# A nanobody against a YCII-related domain

The surface we are looking at belongs to a YCII-related domain protein from Actinomycetes. Our binder, a nanobody, covers a patch where helices meet strands, with a mix of aromatic, small and charged side chains.

Here is the target: MKYLLIMHMDPALWESLAAERQQEVFDGHDTFQEVIRESGEMVVTKALDFPVNTVTVKVRNGAVETAQGPYVPHESFLCGYYVVDVPSKERAVELAALIPDAKLTAVEVREVIHEAGAVV

And here is the starting nanobody: QVQLQESGGGLVAAGGSLRLSCAASGNFDPRYPMGWYRQAPGKERELVASINFRGSAFYADSVKGRFTISRDNAKNTVYLAMASLKPEDTAVYYCAASDDNGWAAQFGYIKNPDYWGQGTQVTVSS

Predicted structure:
Amino acid sequence: MKYLLIMHMDPALWESLAAERQQEVFDGHDTFQEVIRESGEMVVTKALDFPVNTVTVKVRNGAVETAQGPYVPHESFLCGYYVVDVPSKERAVELAALIPDAKLTAVEVREVIHEAGAVV
Amino acid sequence: QVQLQESGGGLVAAGGSLRLSCAASGNFDPRYPMGWYRQAPGKERELVASINFRGSAFYADSVKGRFTISRDNAKNTVYLAMASLKPEDTAVYYCAASDDNGWAAQFGYIKNPDYWGQGTQVTVSS
Repeated sequence: MKYLLIMHMDPALWESLAAERQQEVFDGHDTFQEVIRESGEMVVTKALDFPVNTVTVKVRNGAVETAQGPYVPHESFLCGYYVVDVPSKERAVELAALIPDAKLTAVEVREVIHEAGAVV
Repeated sequence: QVQLQESGGGLVAAGGSLRLSCAASGNFDPRYPMGWYRQAPGKERELVASINFRGSAFYADSVKGRFTISRDNAKNTVYLAMASLKPEDTAVYYCAASDDNGWAAQFGYIKNPDYWGQGTQVTVSS
């Protein structure tokens, strides 16, 4: 079964952290990737740009409209994700708890119920 | 071959300002994070500040609010604006770059730099 592990980050919280704490987050992602590569559970990971660099696109009355920034402004934002292939939801939750973002903000665990296209 | 060349070091009175520059040349990928390390006599080399190609920056706690890193991607050049300089900022400052595009790069952090400049001396007199 495949699960999306969705990382959220609060830019204000991130900037308030001492550099040592920020380095622990970086190292924790490297460690986590080693775990899921060795177990064969890793499918893909993506890190995203900051929300200030988002372009939101809408079509209204046949016209394309664009705006700078995320569709729903919020204190935290989707900053990246992992896709893992695991035997159960419980295993996906165990893996999510190893991601450093779970200690700072949160990691959402959501099952992938449909896939299409050539990914990776 | 990537080459990094620093300039702008020198002697300055405490409370003063300096601006360092580092130009990258050769087979340099503009997407590499770039930054500055420093080494004071008898100490280990430490990261001062780094920046990714999108302008996201990482700072050591000791320089936050006093130093500003910036980058001109068209010139493959990184700058370190140093203000409110203290005698403890006295060190050789090294430009560094990494081809590491891991998660840390999203936040501008350099891990295990692959390329180093020759260094430029900054001396802050009391």

Every structure and binding outcome that follows comes from computation, not measurement. Residues are numbered sequentially along each chain, without an antibody numbering scheme. Each round mutates the reference, meaning the best design so far.

## The charged edges and the CDR3 loop

We begin with R54L, F58S and K111E, a variant predicted to associate less readily than the reference. In the starting binder, Arg54 in CDR2 forms a salt bridge with the target's Asp49, Phe58 rests against its helical face, and Lys111 in CDR3 pairs with its Asp27 and Asp30. The variant has no reliable pose, so we can only infer the cause. A glutamate facing aspartates is one suspect, and the lost ring another.

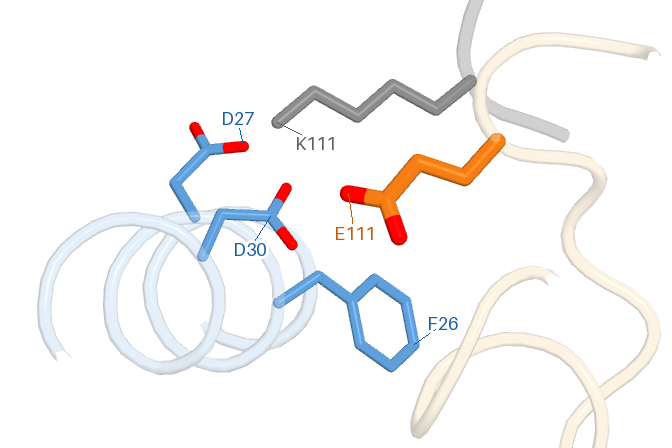
K111E beside target Phe26, Asp27 and Asp30, with the old side chain gray, the new one orange and target residues blue. The close-ups each come from a single predicted structure, whose polar contacts are dashed; only those that persist from model to model count as bonds in the text.

Next, the binder with R54K, A104V and Q106W is a weaker predicted hit, again without a convincing pose. Lysine keeps the charge at 54, while valine enlarges an alanine that touches the target's Phe26. The binder's Gln106 hydrogen-bonds to the backbone of target Leu48 and Cys79, and a bulky tryptophan probably cannot reproduce that.

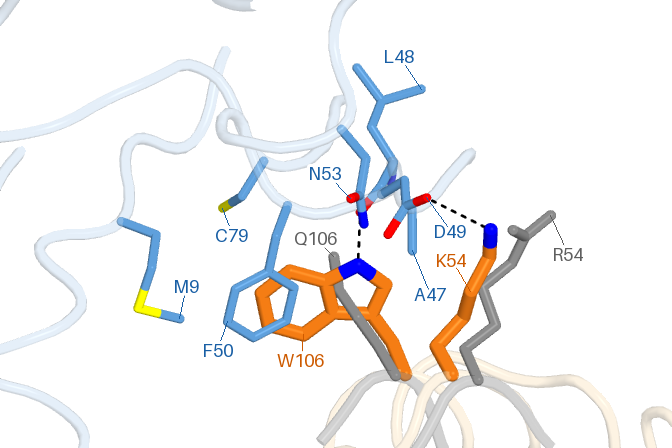
Q106W and R54K near target Leu48, Asp49 and Cys79.

What A104Y and F107Y produce is tighter predicted binding. Where Ala104 reaches only the target's Phe26, tyrosine also lies against Val25, His29, Cys79 and Asp101, and hydrogen-bonds to that aspartate. The binder's Tyr107 keeps the phenylalanine's partners, target Trp14, Phe26 and Phe50. Nearby, its Gln106 picks up target Phe50, and its Tyr109 bonds to target Asp27. Filling the space at 104 seems the likelier explanation, though neither mutation is tested alone. Both carry forward into the new reference.

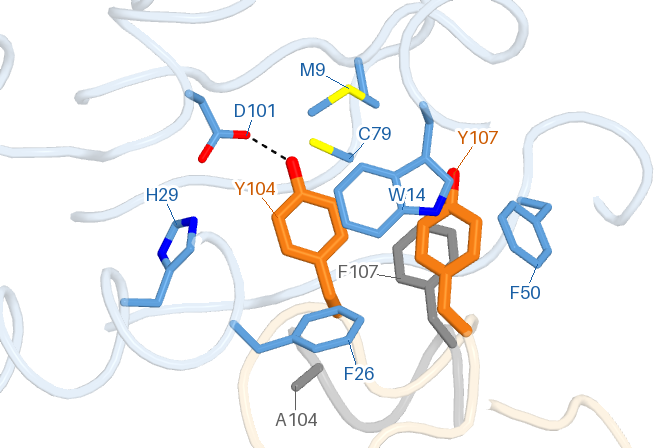
A104Y and F107Y among target Trp14, Phe26, His29 and Asp101, with the old binder laid onto the new pose.

## Around the target's Phe26 and the neighboring strands

Grafting S56F, F58M and K111E onto the reference greatly loosens its predicted grip, and no dependable pose emerges. The binder's Ser56 only grazes target Phe50, so a ring there may not fit. Methionine removes the flat face that Phe58 offers target Ala19 and Phe26, and glutamate again reverses the charge facing target Asp30.

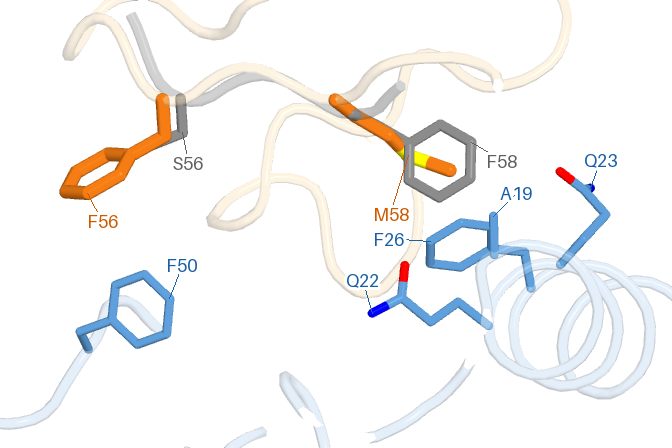
F58M and S56F near target Ala19, Phe26 and Phe50.

Applied together, F58D, W103N and Y109D are predicted to be severely detrimental. The binder's Trp103 spans the target's His29 and strand residues including Met7, Ala47 and Gly80, with hydrogen bonds to Thr45 and Tyr82. Asparagine is far too small to cover that area. The aspartates, meanwhile, replace rings that lie on target Phe26. With no trustworthy pose, lost packing is our best guess.

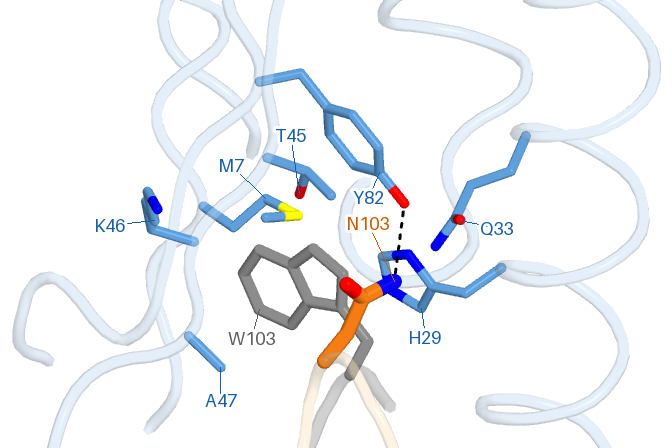
W103N near target Met7, His29, Thr45 and Tyr82.

The variant with F58M and Y107K is expected to associate far less readily, and it cannot be placed with confidence. The binder's Tyr107 sits among the target's Trp14, Phe26 and Phe50, where a flexible, charged lysine is probably a poor substitute. The ring at 58 is gone as well.

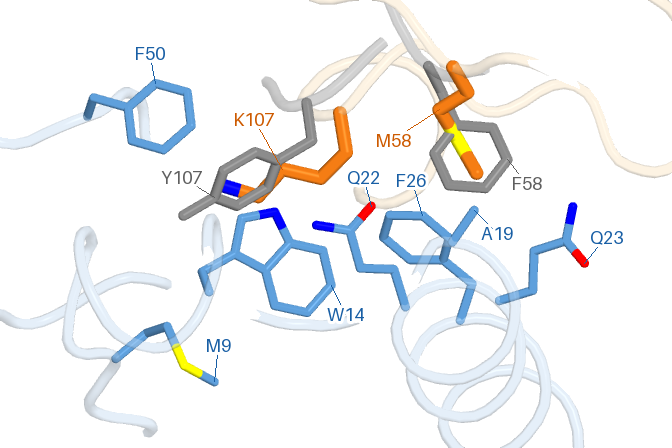
Y107K and F58M near target Trp14, Ala19, Phe26 and Phe50.

With Y59S, Y107A and Y109S, we get a much weaker predicted hit and no settled pose. The binder's Tyr59 merely brushes target Ala19. The other two tyrosines both contact target Phe26, so shrinking them plausibly strips away much of the packing, along with Tyr109's bond to target Asp27.

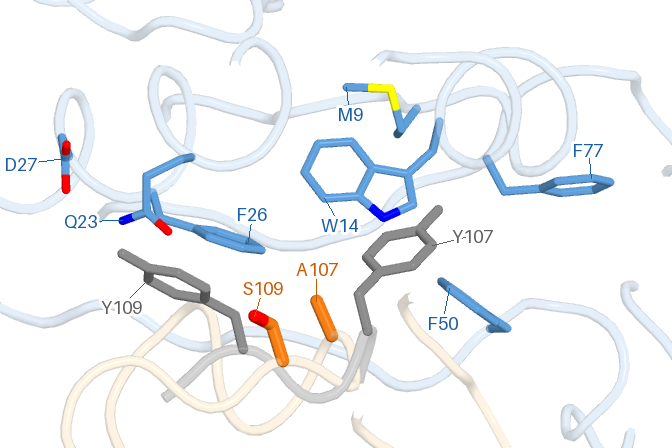
Y107A and Y109S near target Trp14, Phe26, Asp27 and Phe50.

What Y107H and Y109W give us is weaker predicted binding, this time with a pose to inspect. The binder's His107 hydrogen-bonds to target Trp14 and still meets Phe50, but no longer reaches Phe26. Its Trp109 stays on target Gln23 and Phe26, trading the bond to Asp27 for one to Gln23. The new bonds apparently do not repay what is lost.

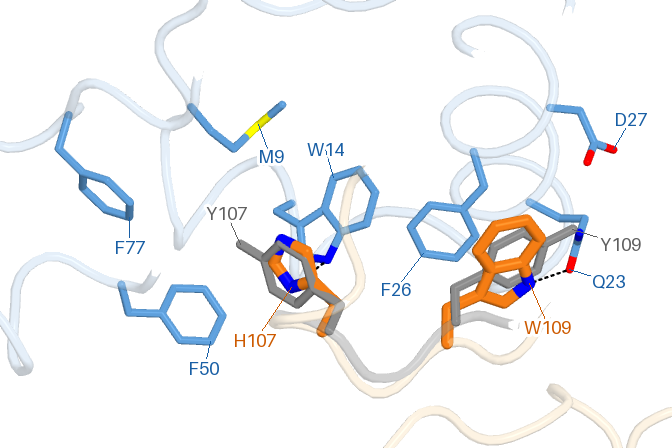
Y107H and Y109W near target Trp14, Gln23, Phe26 and Asp27.

## The pocket by the target's Asp101

Grafting on F58Y and Y104N sharply loosens the modelled grip, leaving the pose uncertain. The first mutation just adds a hydroxyl to the ring beside target Ala19 and Phe26. The second removes the ring that extends past target Val25 and His29 to Asp101. Asparagine can form hydrogen bonds, but probably lacks the reach.

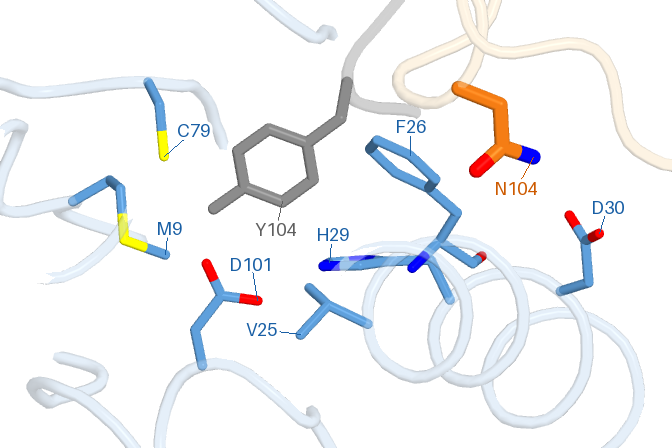
Y104N near target Val25, His29 and Asp101, with the variant laid onto the earlier design's pose.

S56G with Y104L is predicted to be detrimental, and yields no firm pose. Glycine gives up only a glancing touch on target Phe50. Leucine is hydrophobic but cannot bond to target Asp101, which suggests that greasiness alone does not satisfy this pocket.

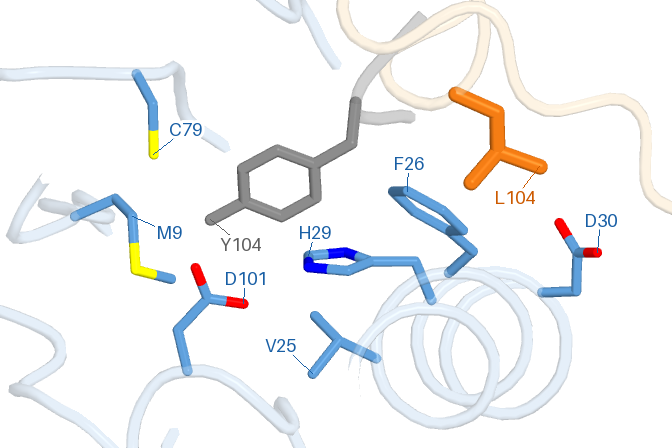
Y104L near target Phe26, Cys79 and Asp101, with the variant laid onto the earlier design's pose.

## The helical face and the strand backbone

Now take Y32D and Y109H, a variant predicted to associate far more readily. The binder's His109 keeps the contact with target Phe26, leaves Gln23, and hydrogen-bonds to Asp30 instead of Asp27. A smaller polar ring may suit this border between aromatic and acidic surface. Elsewhere, binder Tyr107 gains target Phe77, and binder Trp103 exchanges packing on target Lys46 for Thr45. Position 32, in CDR1, makes no lasting contact before or after, so contacts cannot explain any part it plays. We keep both mutations in the reference.

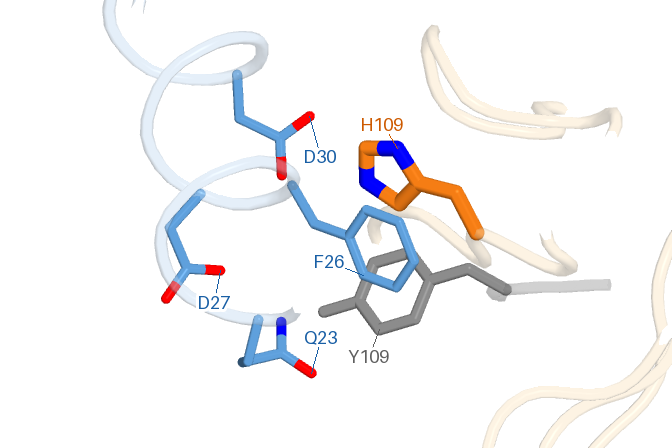
Y109H near target Gln23, Phe26, Asp27 and Asp30.

The binder with R54G, Y104R and Q106N is a far weaker predicted hit, with no credible pose. Glycine drops the salt bridge to target Asp49. Arginine might pair with target Asp101, but lacks tyrosine's ring, and the shorter asparagine may miss the backbone of target Leu48 and Cys79.

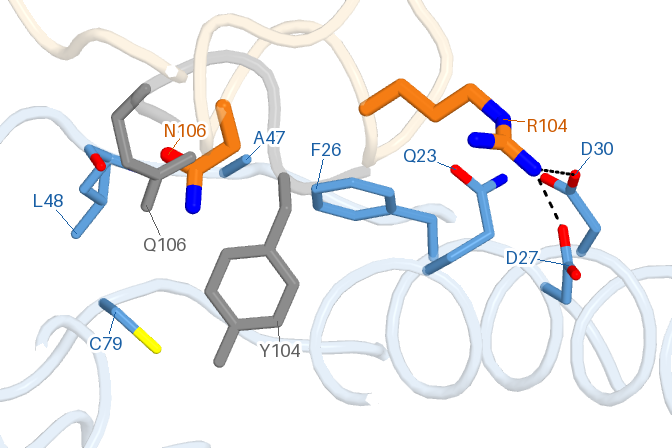
Y104R and Q106N near target Phe26, Asp30, Leu48 and Cys79.

What Y104S and Q106L produce is much weaker predicted binding, again without a clear pose. Serine keeps a hydroxyl but probably holds it too far from target Asp101. Leucine is roughly glutamine's size, yet its side chain cannot hydrogen-bond to the target's backbone.

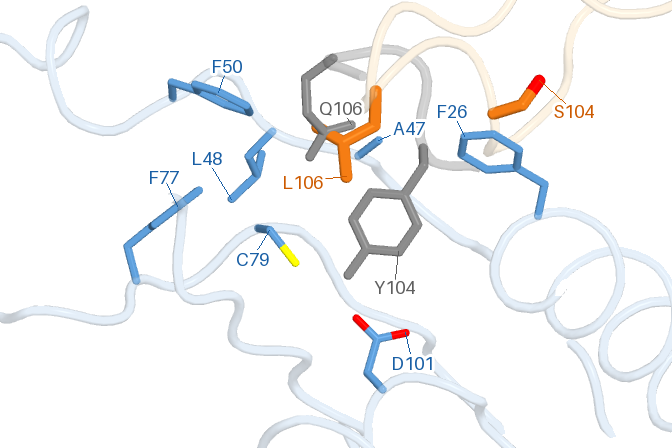
Y104S and Q106L near target Phe26, Leu48, Cys79 and Asp101.

Grafting R54Y and Y104F onto the reference greatly loosens its expected grip, and the pose is unresolved. Phenylalanine keeps the ring and loses only the hydroxyl, which hints that the bond to target Asp101 matters. But a tyrosine also replaces the arginine facing target Asp49, so we cannot separate the two effects.

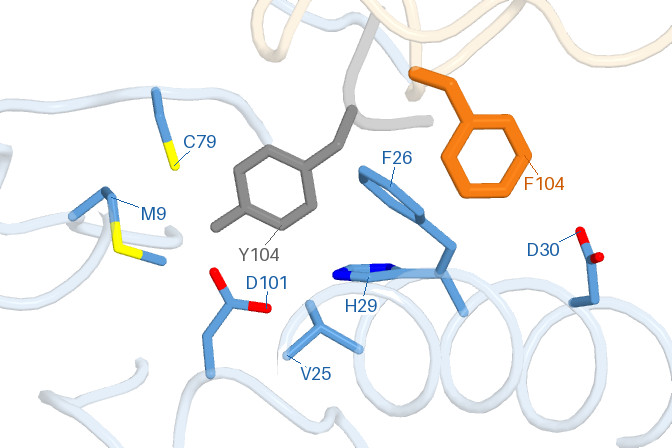
Y104F near target Phe26, His29 and Asp101.

## Where CDR2 meets the target

Applied to this binder, F58W and D100E are predicted to be beneficial. The binder's Trp58 lies against target Ala19, Gln22 and Phe26, as phenylalanine does, and adds a hydrogen bond to Gln22, though Gln23 drops out of contact in this model. An indole supplies both a flat face and a bond donor, which may explain the gain. Position 100 in CDR3 has no consistent contact with either side chain. Both mutations join the reference.

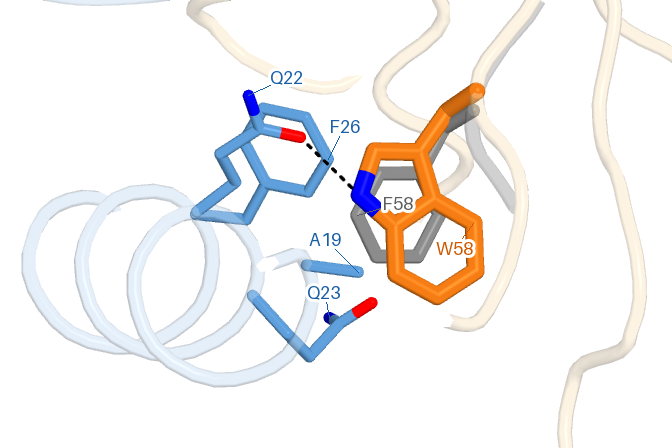
F58W near target Ala19, Gln22, Gln23 and Phe26.

The variant with R54T, S56G and N101E is predicted to associate more readily, and becomes the reference. The binder loses its salt bridge to target Asp49 and its light touch on Phe50, and none of the new residues holds a contact, including Glu101 in CDR3. The contacts do not explain this gain. It does show that the salt bridge is dispensable here, so we should hesitate to blame earlier losses on it.

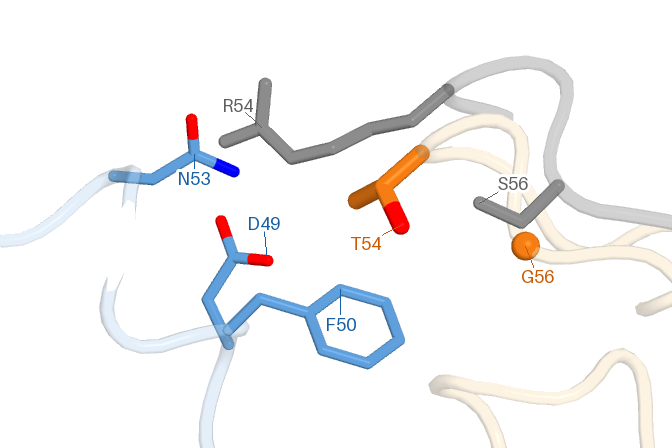
R54T and S56G near target Asp49, Phe50 and Asn53.

## The whole interface

That design is the best overall, with a confidently modelled interface and far better predicted binding than the start. It carries Y32D, R54T, S56G, F58W, D100E, N101E, A104Y, F107Y and Y109H.

Its sequence is: QVQLQESGGGLVAAGGSLRLSCAASGNFDPRDPMGWYRQAPGKERELVASINFTGGAWYADSVKGRFTISRDNAKNTVYLAMASLKPEDTAVYYCAASDEEGWYAQYGHIKNPDYWGQGTQVTVSS

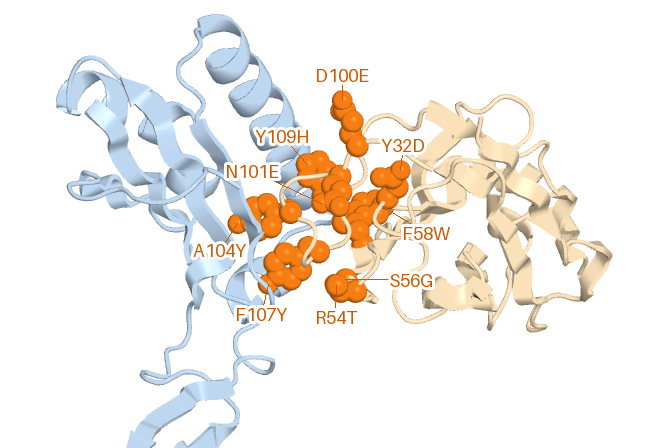
The final complex, with the target pale blue, the binder pale orange and side chains that differ from the start as orange spheres.

So what does this target want? The predictions favor rings gathered around its Phe26: binder Trp58 with a bond to target Gln22, Tyr104 reaching target Asp101, Tyr107 against target Trp14 and Phe50, and His109 bonding to target Asp30. They also favor keeping binder Trp103 across the strands and Gln106 on the target's backbone. In the framework, Asp61, never varied, bonds to the backbone of target Ala19.

The predictions argue against small or nonaromatic side chains at binder positions 58, 103, 104 and 107, and against replacing Gln106 or the tyrosine at 104. Glutamate at 111 also fares poorly, although the retained lysine sits near the like charge of target Arg37. Position 54 needs no positive charge in the final design. Because every round combines mutations, these preferences for individual positions remain inferences.